A tyrosine sits on a strand of the glycine cleavage system H protein from Taeniidae, with a valine on one side and acidic residues nearby. A helical minibinder of 90 residues addresses this site through its third and fourth helices.

The target: MVLLGIMSRLRWIRQVPSLVSPKTLSVIGTRPMSSLKYTKTHEWIRPEDGTYTIGLSKFATDSIGDVVYVDLPDPGTKLKRGESFGNAESSKATSELFAPISGTVEEINEAVRDKPSLLNKSPENDGWLLKMKPDSSTTSDDLMTGEEYREFLRRDER

The starting binder: DDEIIVELLIKLRKKLKENLKNGDYGESFADDFDKTIEIIEQIDLDKRDKRILKKAKEFRKEKDYEPFVVVMIFFTKKLIKKYKKKIAKQ

Folding the sequences together gives this model.
């Protein structure tokens, strides 16, 4: 509780593009962190050329502890926004995973399925969970920006 | 019989939760863990369930008993829910 409250007060400075220029990120092959959108259940999405990459926030993975298993759907699975698609399991906690958008699963991260600790090591980068092709009318505009998510965590401390 | 399967799964899950609570992961529980695998192998499992079982068997083989218990607690819960839903449709 105290540890979670402390973390919710910390700035997510890696979500602000002022620290890393878009040109620099293009050189290393990553998108600016400011492009992430977050749910209240701690999933994030990143738009990438007609698809969305989905994962768990660092706050969520820190709260779960050492993940020993990640249950993910197969490619081709259709998901509705808010629908449970899987689970992340540790000895301390279980975290149900919810779809931030409606669409079809195109790819899952086999590296995370094989070595779930990757989710703990790199939750908002290499530890992504799946990629979805959104339904034609889907939008992420109602999801939180990184700054809004940081404020959400600060207010919800528990 | 689906109701018998649910009853067995509830018993298995209860024992596993006691293992987790008490930290009872030693080699002396290996036979119980092997029996749990044998029972679940007799259940009709879909592709996603078979993936979970495969991972549990990998943990068992490597003697990673705590992760084994964690995965099996999750798995038995999933199977109980599935079979209760199946029974409710009958």
């Amino acid at each position: 509780m105290v540890l979670l409250g402390i973390m919710s007060r910390l700035r997510w400075i890696r979500q602000v593009p002022s620290l890393v220029s878009p040109k620099t990120l293009s050189v290393i092959g990553t998108r600016p962190m400011s492009s992430l959108k977050y749910t209240k259940t701690h999933e994030w999405i990143r738009p990438e050329d007609g698809t969305y990459t989905i994962g768990l926030s660092k706050f969520a993975t820190d709260s779960i502890g050492d993940v020993v298993y990640v249950d993910l759907p197969d490619p081709g699975t259709k998901l509705k926004r808010g629908e449970s698609f899987g689970n992340a399991e540790s000895s301390k906690a279980t975290s149900e995973l919810f779809a931030p958008i409606s669409g079809t699963v195109e790819e899952i991260n086999e590296a995370v399925r094989d070595k779930p600790s990757l989710l703990n090591k790199s939750p908002e980068n290499d530890g992504w969970l799946l990629k979805m092709k959104p339904d034609s009318s889907t939008t992420s505009d109602d999801l939180m920006t990184g700054e809004e998510y940081r404020e959400f965590l600060r207010r919800d401390e528990r | 019989d689906d109701e018998i399967i649910v009853e067995l799964l509830i018993k298995l899950r209860k024992k596993l939760k006691e293992n987790l609570k008490n930290g009872d992961y030693g080699e002396s529980f290996a036979d119980d863990f092997d029996k749990t695998i044998e029972i679940i192998e007799q259940i009709d499992l879909d592709k996603r369930d078979k993936r979970i079982l495969k991972k549990a068997k990998e943990f068992r083989k490597e003697k990673d008993y705590e992760p084994f218990v964690v995965v099996m607690i999750f798995f038995t819960k999933k199977l109980i829910k599935k079979y209760k839903k199946k029974i409710a449709k009958q």

Every structure and every change in binding here is computed; none is measured. Each variant makes two substitutions in the incumbent, the best binder so far, and is compared with it, so neither substitution can be judged alone.

## Positions 67 and 77

Would P67K with K77R tighten or loosen the grip on the target? Tighten it greatly, the prediction says.

Binder K77 has no steady partner, whereas arginine forms a salt bridge with target E89 and both hydrogen-bonds to and lies against target T94. Its broad charged tip plausibly serves both at once. K67 touches target V68 as proline did, and may suit helix 4 better. Elsewhere, binder F59 gains contact with V68, while binder E66 loses its hydrogen bond to target S91. This variant becomes the incumbent.

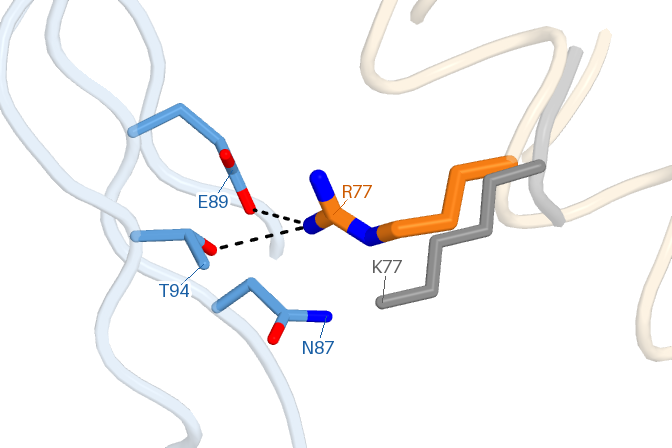
K77R beside target N87, E89 and T94, with the old side chain gray, the new one orange and target residues blue. The close-ups each come from a single predicted structure, whose polar contacts are dashed; the text counts only contacts that most of the models share.

## Positions 20 and 48

What do L20A and R48F do to the interaction? They are predicted to loosen it severely.

Binder L20 only grazes target S91. Binder R48, on helix 3, pairs with target D71, rests on target P73 and hydrogen-bonds to the backbone of target L72 and F85. Phenylalanine offers neither charge nor side-chain hydrogen bonds, a likely cause, though the variant cannot be placed reliably enough to read its contacts. The incumbent stays.

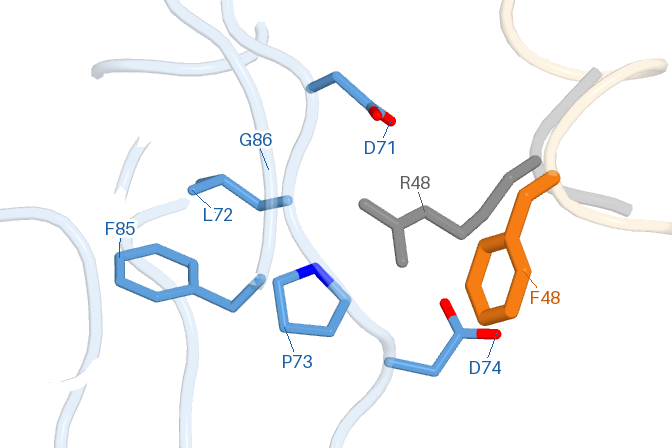
R48F, laid onto the incumbent's pose, near target D71, L72, P73 and F85.

## Positions 51 and 70

Would you expect R51K with V70G to destabilise the complex? Yes, it is likely to be much less stable.

Binder R51 pairs with target D74 and leans on target R113 despite their like charges. Binder V70 fits against target V68, S90 and S91. Lysine keeps the charge, but glycine removes a side chain and tends to weaken helices. With no trustworthy model of this complex, the cause stays uncertain, and neither substitution is kept.

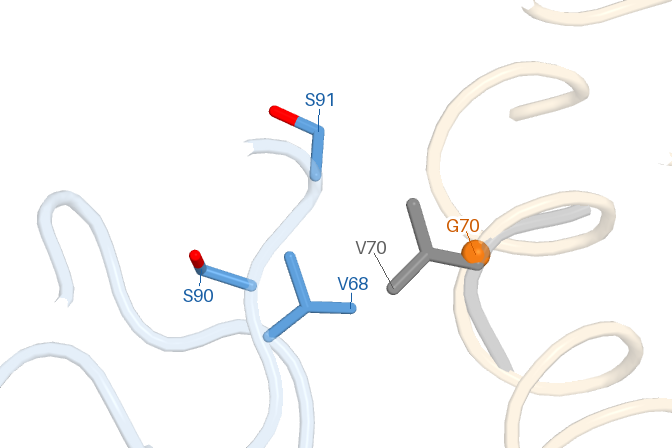
V70G, laid onto the incumbent's pose, near target V68, S90 and S91.

## Positions 48 and 77

How do R48A and R77I alter the interaction? It is greatly diminished in the prediction.

Neither new side chain holds a steady contact. The binder gives up its salt bridges to target D71 and E89, along with the accompanying hydrogen bonds. Short nonpolar groups seem poorly suited to these acidic spots, and both arginines are retained.

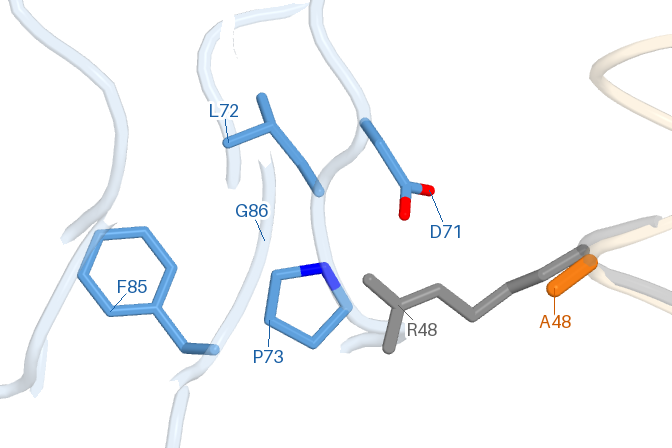
R48A near target D71, L72, P73 and F85.

## Positions 67 and 74

Would K67R with F74L tighten or loosen the grip? Loosen it, by the computation.

Binder residue 67 still touches target V68. The ring of binder F74 spans target Y69, D71, N87 and E89, while the smaller leucine misses D71. Binder K78 now pairs with D71 and binder E66 bonds to target S91, apparently without making up for the ring. The incumbent stands.

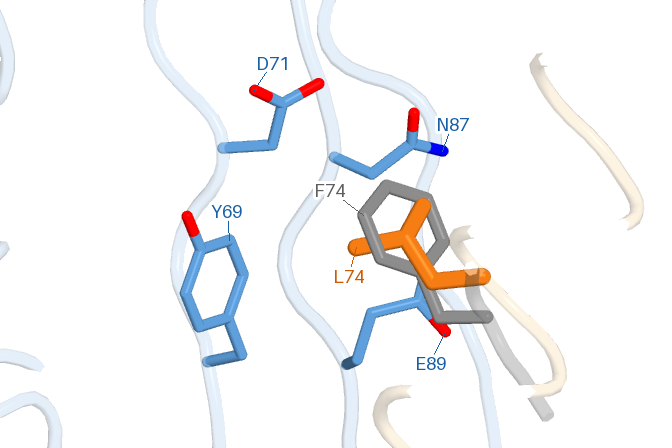
F74L among target Y69, D71, N87 and E89.

## Positions 48 and 55

What do R48K and K55R do to the interaction? They loosen the modelled interaction a great deal, although both preserve charge.

Binder residue 55 lies on target Y69 either way. K48 keeps the salt bridge to target D71 and the bond to target L72, but loses target F85 and P73. Binder R77 also stops packing against target T94, while binder E66 gains contact with target S91. Arginine's flat, branched tip probably bridges two backbone sites as lysine cannot. The variant is dropped.

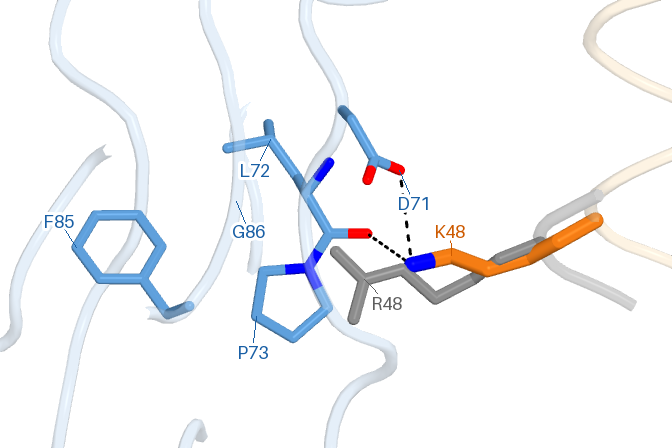
R48K facing target D71, L72, P73 and F85.

## Positions 66 and 74

Would you expect E66D with F74M to destabilise the complex? Yes, a large loss of stability is predicted.

Binder E66 only brushes target S91, and the shorter aspartate has no steady contact. Methionine keeps target Y69 and E89 but loses D71 and N87, even as binder K78 pairs with D71. A flexible chain seems to cover this surface less well than a ring. Neither substitution goes forward.

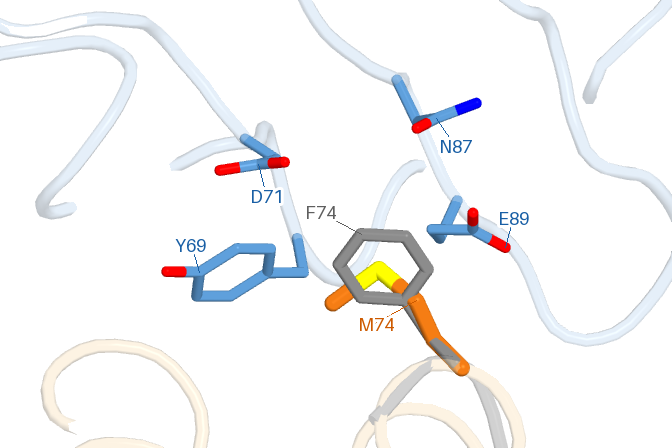
F74M among target Y69, D71, N87 and E89.

## Positions 51 and 77

How do R51E and R77F alter the interaction? The computed interaction is sharply diminished.

Reversing the binder's charge at 51 wins a salt bridge with target R113 but puts an acid beside target D74, which binder K47 now pairs with. F77 loses arginine's hold on target E89 and T94. One position thus trades partners while the other loses them, which may explain the decline. The incumbent remains.

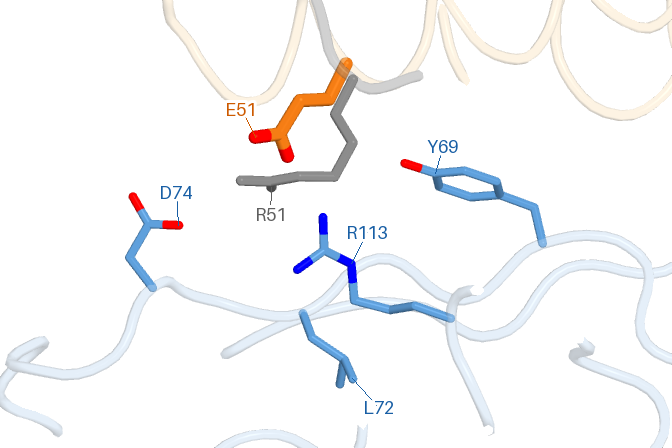
R51E near target Y69, L72, D74 and R113.

## Positions 52 and 75

Would I52A with F75L tighten or loosen the grip? Tighten it, according to the prediction.

Like isoleucine, binder A52 lies against target Y69, but it adds a hydrogen bond to that tyrosine through its own backbone. The smaller side chain may let the tyrosine approach helix 3. Binder K47 also settles against target D74. Binder residue 75 has no steady target contact before or after, so contacts cannot explain any part it plays. Both substitutions enter the new incumbent.

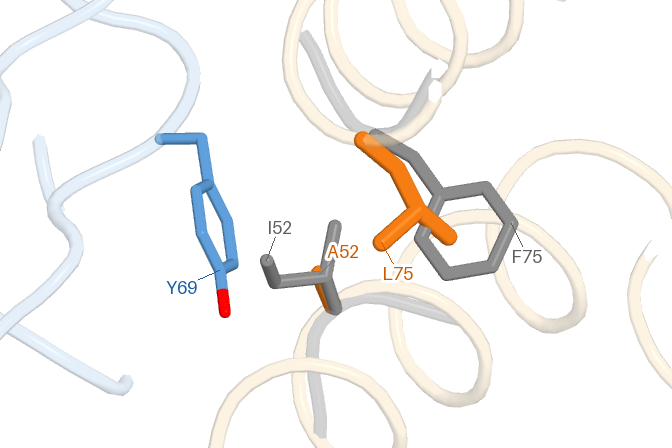
I52A and F75L, shown with target Y69.

## Positions 71 and 78

What do V71I and K78E do to the interaction? They are expected to loosen it.

Binder I71 keeps target Y69 and adds target V68, but binder F59 loses V68, perhaps crowded out. Binder residue 78 goes from skimming target D71 to skimming target N87, and brings negative charge to an acidic surface. Despite a salt bridge gained between binder K47 and target D74, the variant is set aside.

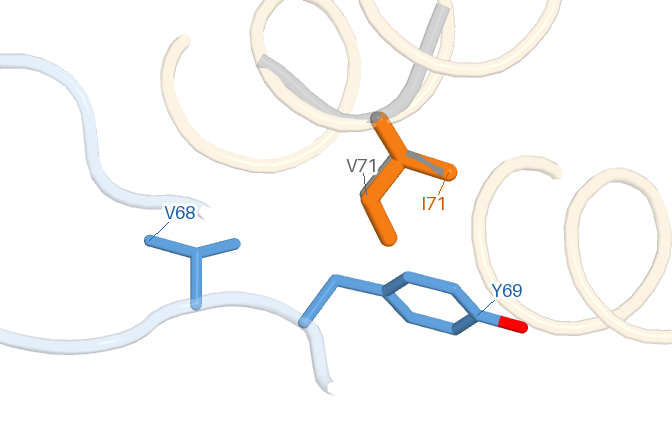
V71I beside target V68 and Y69.

## Positions 67 and 74 again

Would you expect K67Q with F74L to destabilise the complex? Yes, it is likely to be strongly destabilised.

Binder Q67 still meets target V68. Leucine now reaches only target Y69 and E89, while binder K78 pairs with target D71 and binder E66 touches target S91. The fall is steeper than with K67R, perhaps reflecting the lost charge, but the incumbent has also changed since then. K67 and F74 stay.

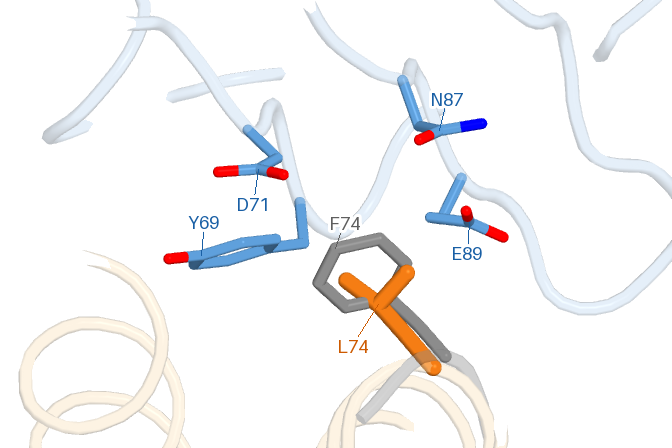
F74L, from the variant with K67Q, near target Y69, D71, N87 and E89.

## Positions 48 and 66

How do R48P and E66D alter the interaction? It is predicted to be heavily diminished.

Proline loses the arginine's salt bridge and hydrogen bonds, only glances off target Y69 and D71, and may distort helix 3. Binder D66 loses the bond that E66 makes to target S91 in this incumbent, and binder K47 leaves target D74. Binder K78 takes up D71, apparently a poor replacement for R48. The incumbent holds.

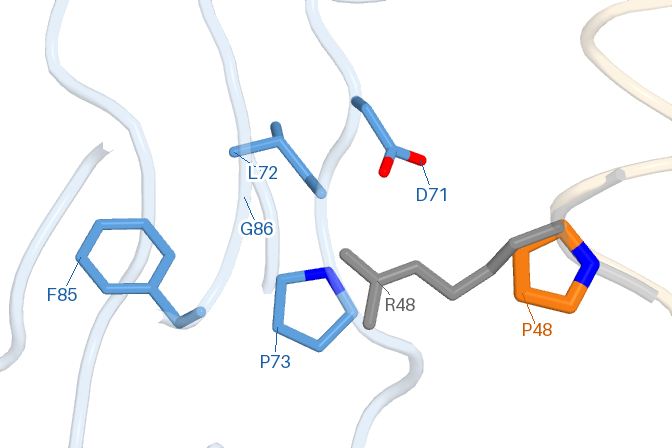
R48P near target D71, L72, P73 and F85.

## Positions 47 and 51

Would K47N with R51D tighten or loosen the grip? Loosen it, the model suggests.

Binder D51 pairs with target R113, but both substituted positions let go of target D74. As with R51E, courting the target's arginine seems not to repay the accompanying losses. The binder keeps K47 and R51.

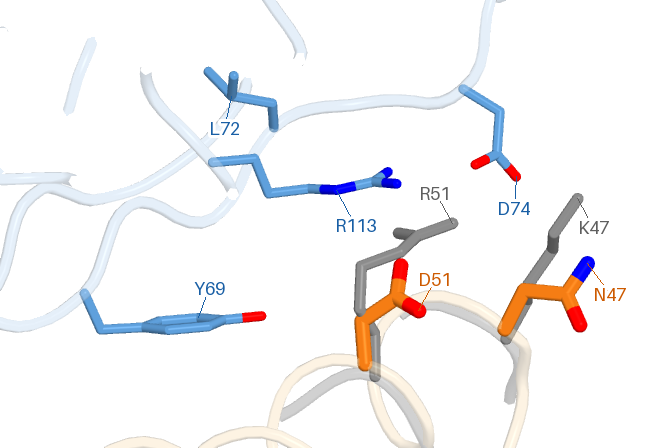
K47N and R51D near target Y69, L72, D74 and R113.

## Positions 67 and 77 again

What do K67H and R77W do to the interaction? They loosen it in the computation.

Binder H67 preserves the contact with target V68. Tryptophan makes only faint contact with target N87 and E96, giving up E89 and T94, and binder L20 loses target S91. Bulk appears no substitute for arginine's charge and hydrogen bonding, and the variant is not kept.

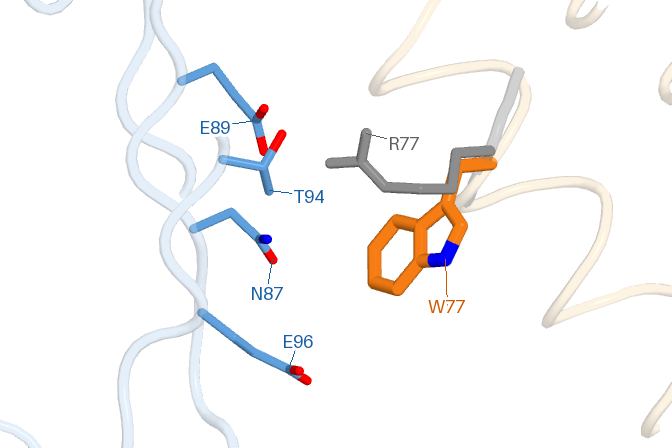
W77, from R77W, near target N87, E89, T94 and E96.

## Positions 52 and 59

Would you expect A52G with F59V to destabilise the complex? Yes, the predicted destabilisation is large.

Binder G52 hardly meets target Y69 and loses the hydrogen bond, while V59 no longer reaches target V68. Binder K47 leaves target D74, though binder K78 gains target D71. Alanine may be small enough to admit the tyrosine while still supporting it and the helix. The incumbent is unchanged.

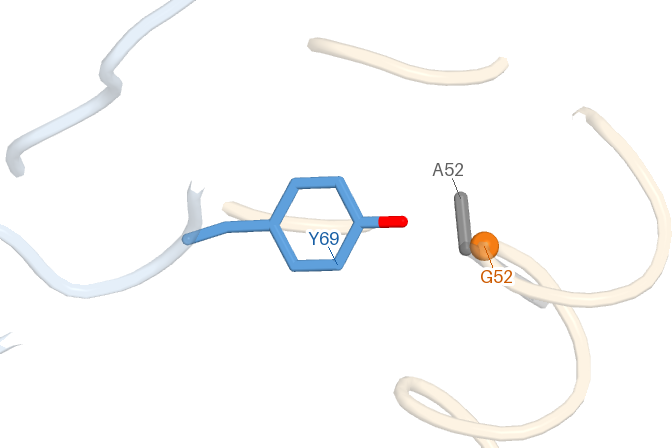
A52G beside target Y69.

## What this target wants

The best design carries P67K, K77R, I52A and F75L. Its interface is modelled with confidence, and it is predicted to bind far better than the start.

Its sequence: DDEIIVELLIKLRKKLKENLKNGDYGESFADDFDKTIEIIEQIDLDKRDKRALKKAKEFRKEKDYEKFVVVMIFLTRKLIKKYKKKIAKQ

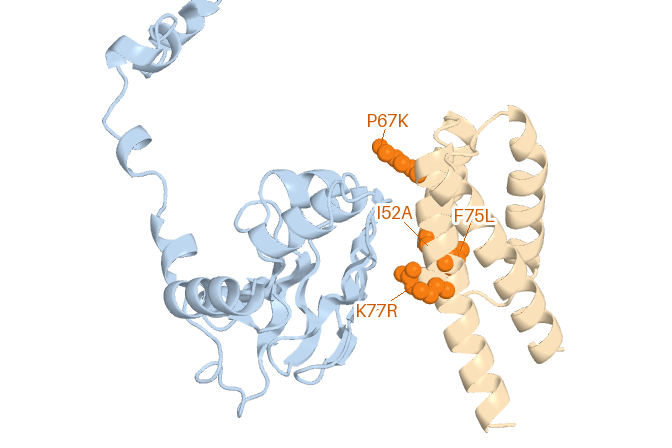
The final complex, with the target pale blue, the binder pale orange and side chains that differ from the start as orange spheres.

The predictions favor arginine at binder position 48, for target D71 and the neighbouring backbone, and at 77, for target E89 and T94. They also favor K47 and R51 facing target D74, even with target R113 close by.

Around target V68 and Y69, they favor close packing: alanine at binder position 52, phenylalanine at 59 and 74, and valine at 70 and 71, flanked by K55 and K67. Binder E66 has the length to reach target S91.

They disfavor lysine or nonpolar residues at 48, hydrophobic residues at 77, acids at 51 or 78, non-aromatic replacements at 74, and glycine at 52 or 70. Since every substitution comes with a partner, these preferences remain inferences, best supported at 48, 74 and 77, where several different replacements point the same way.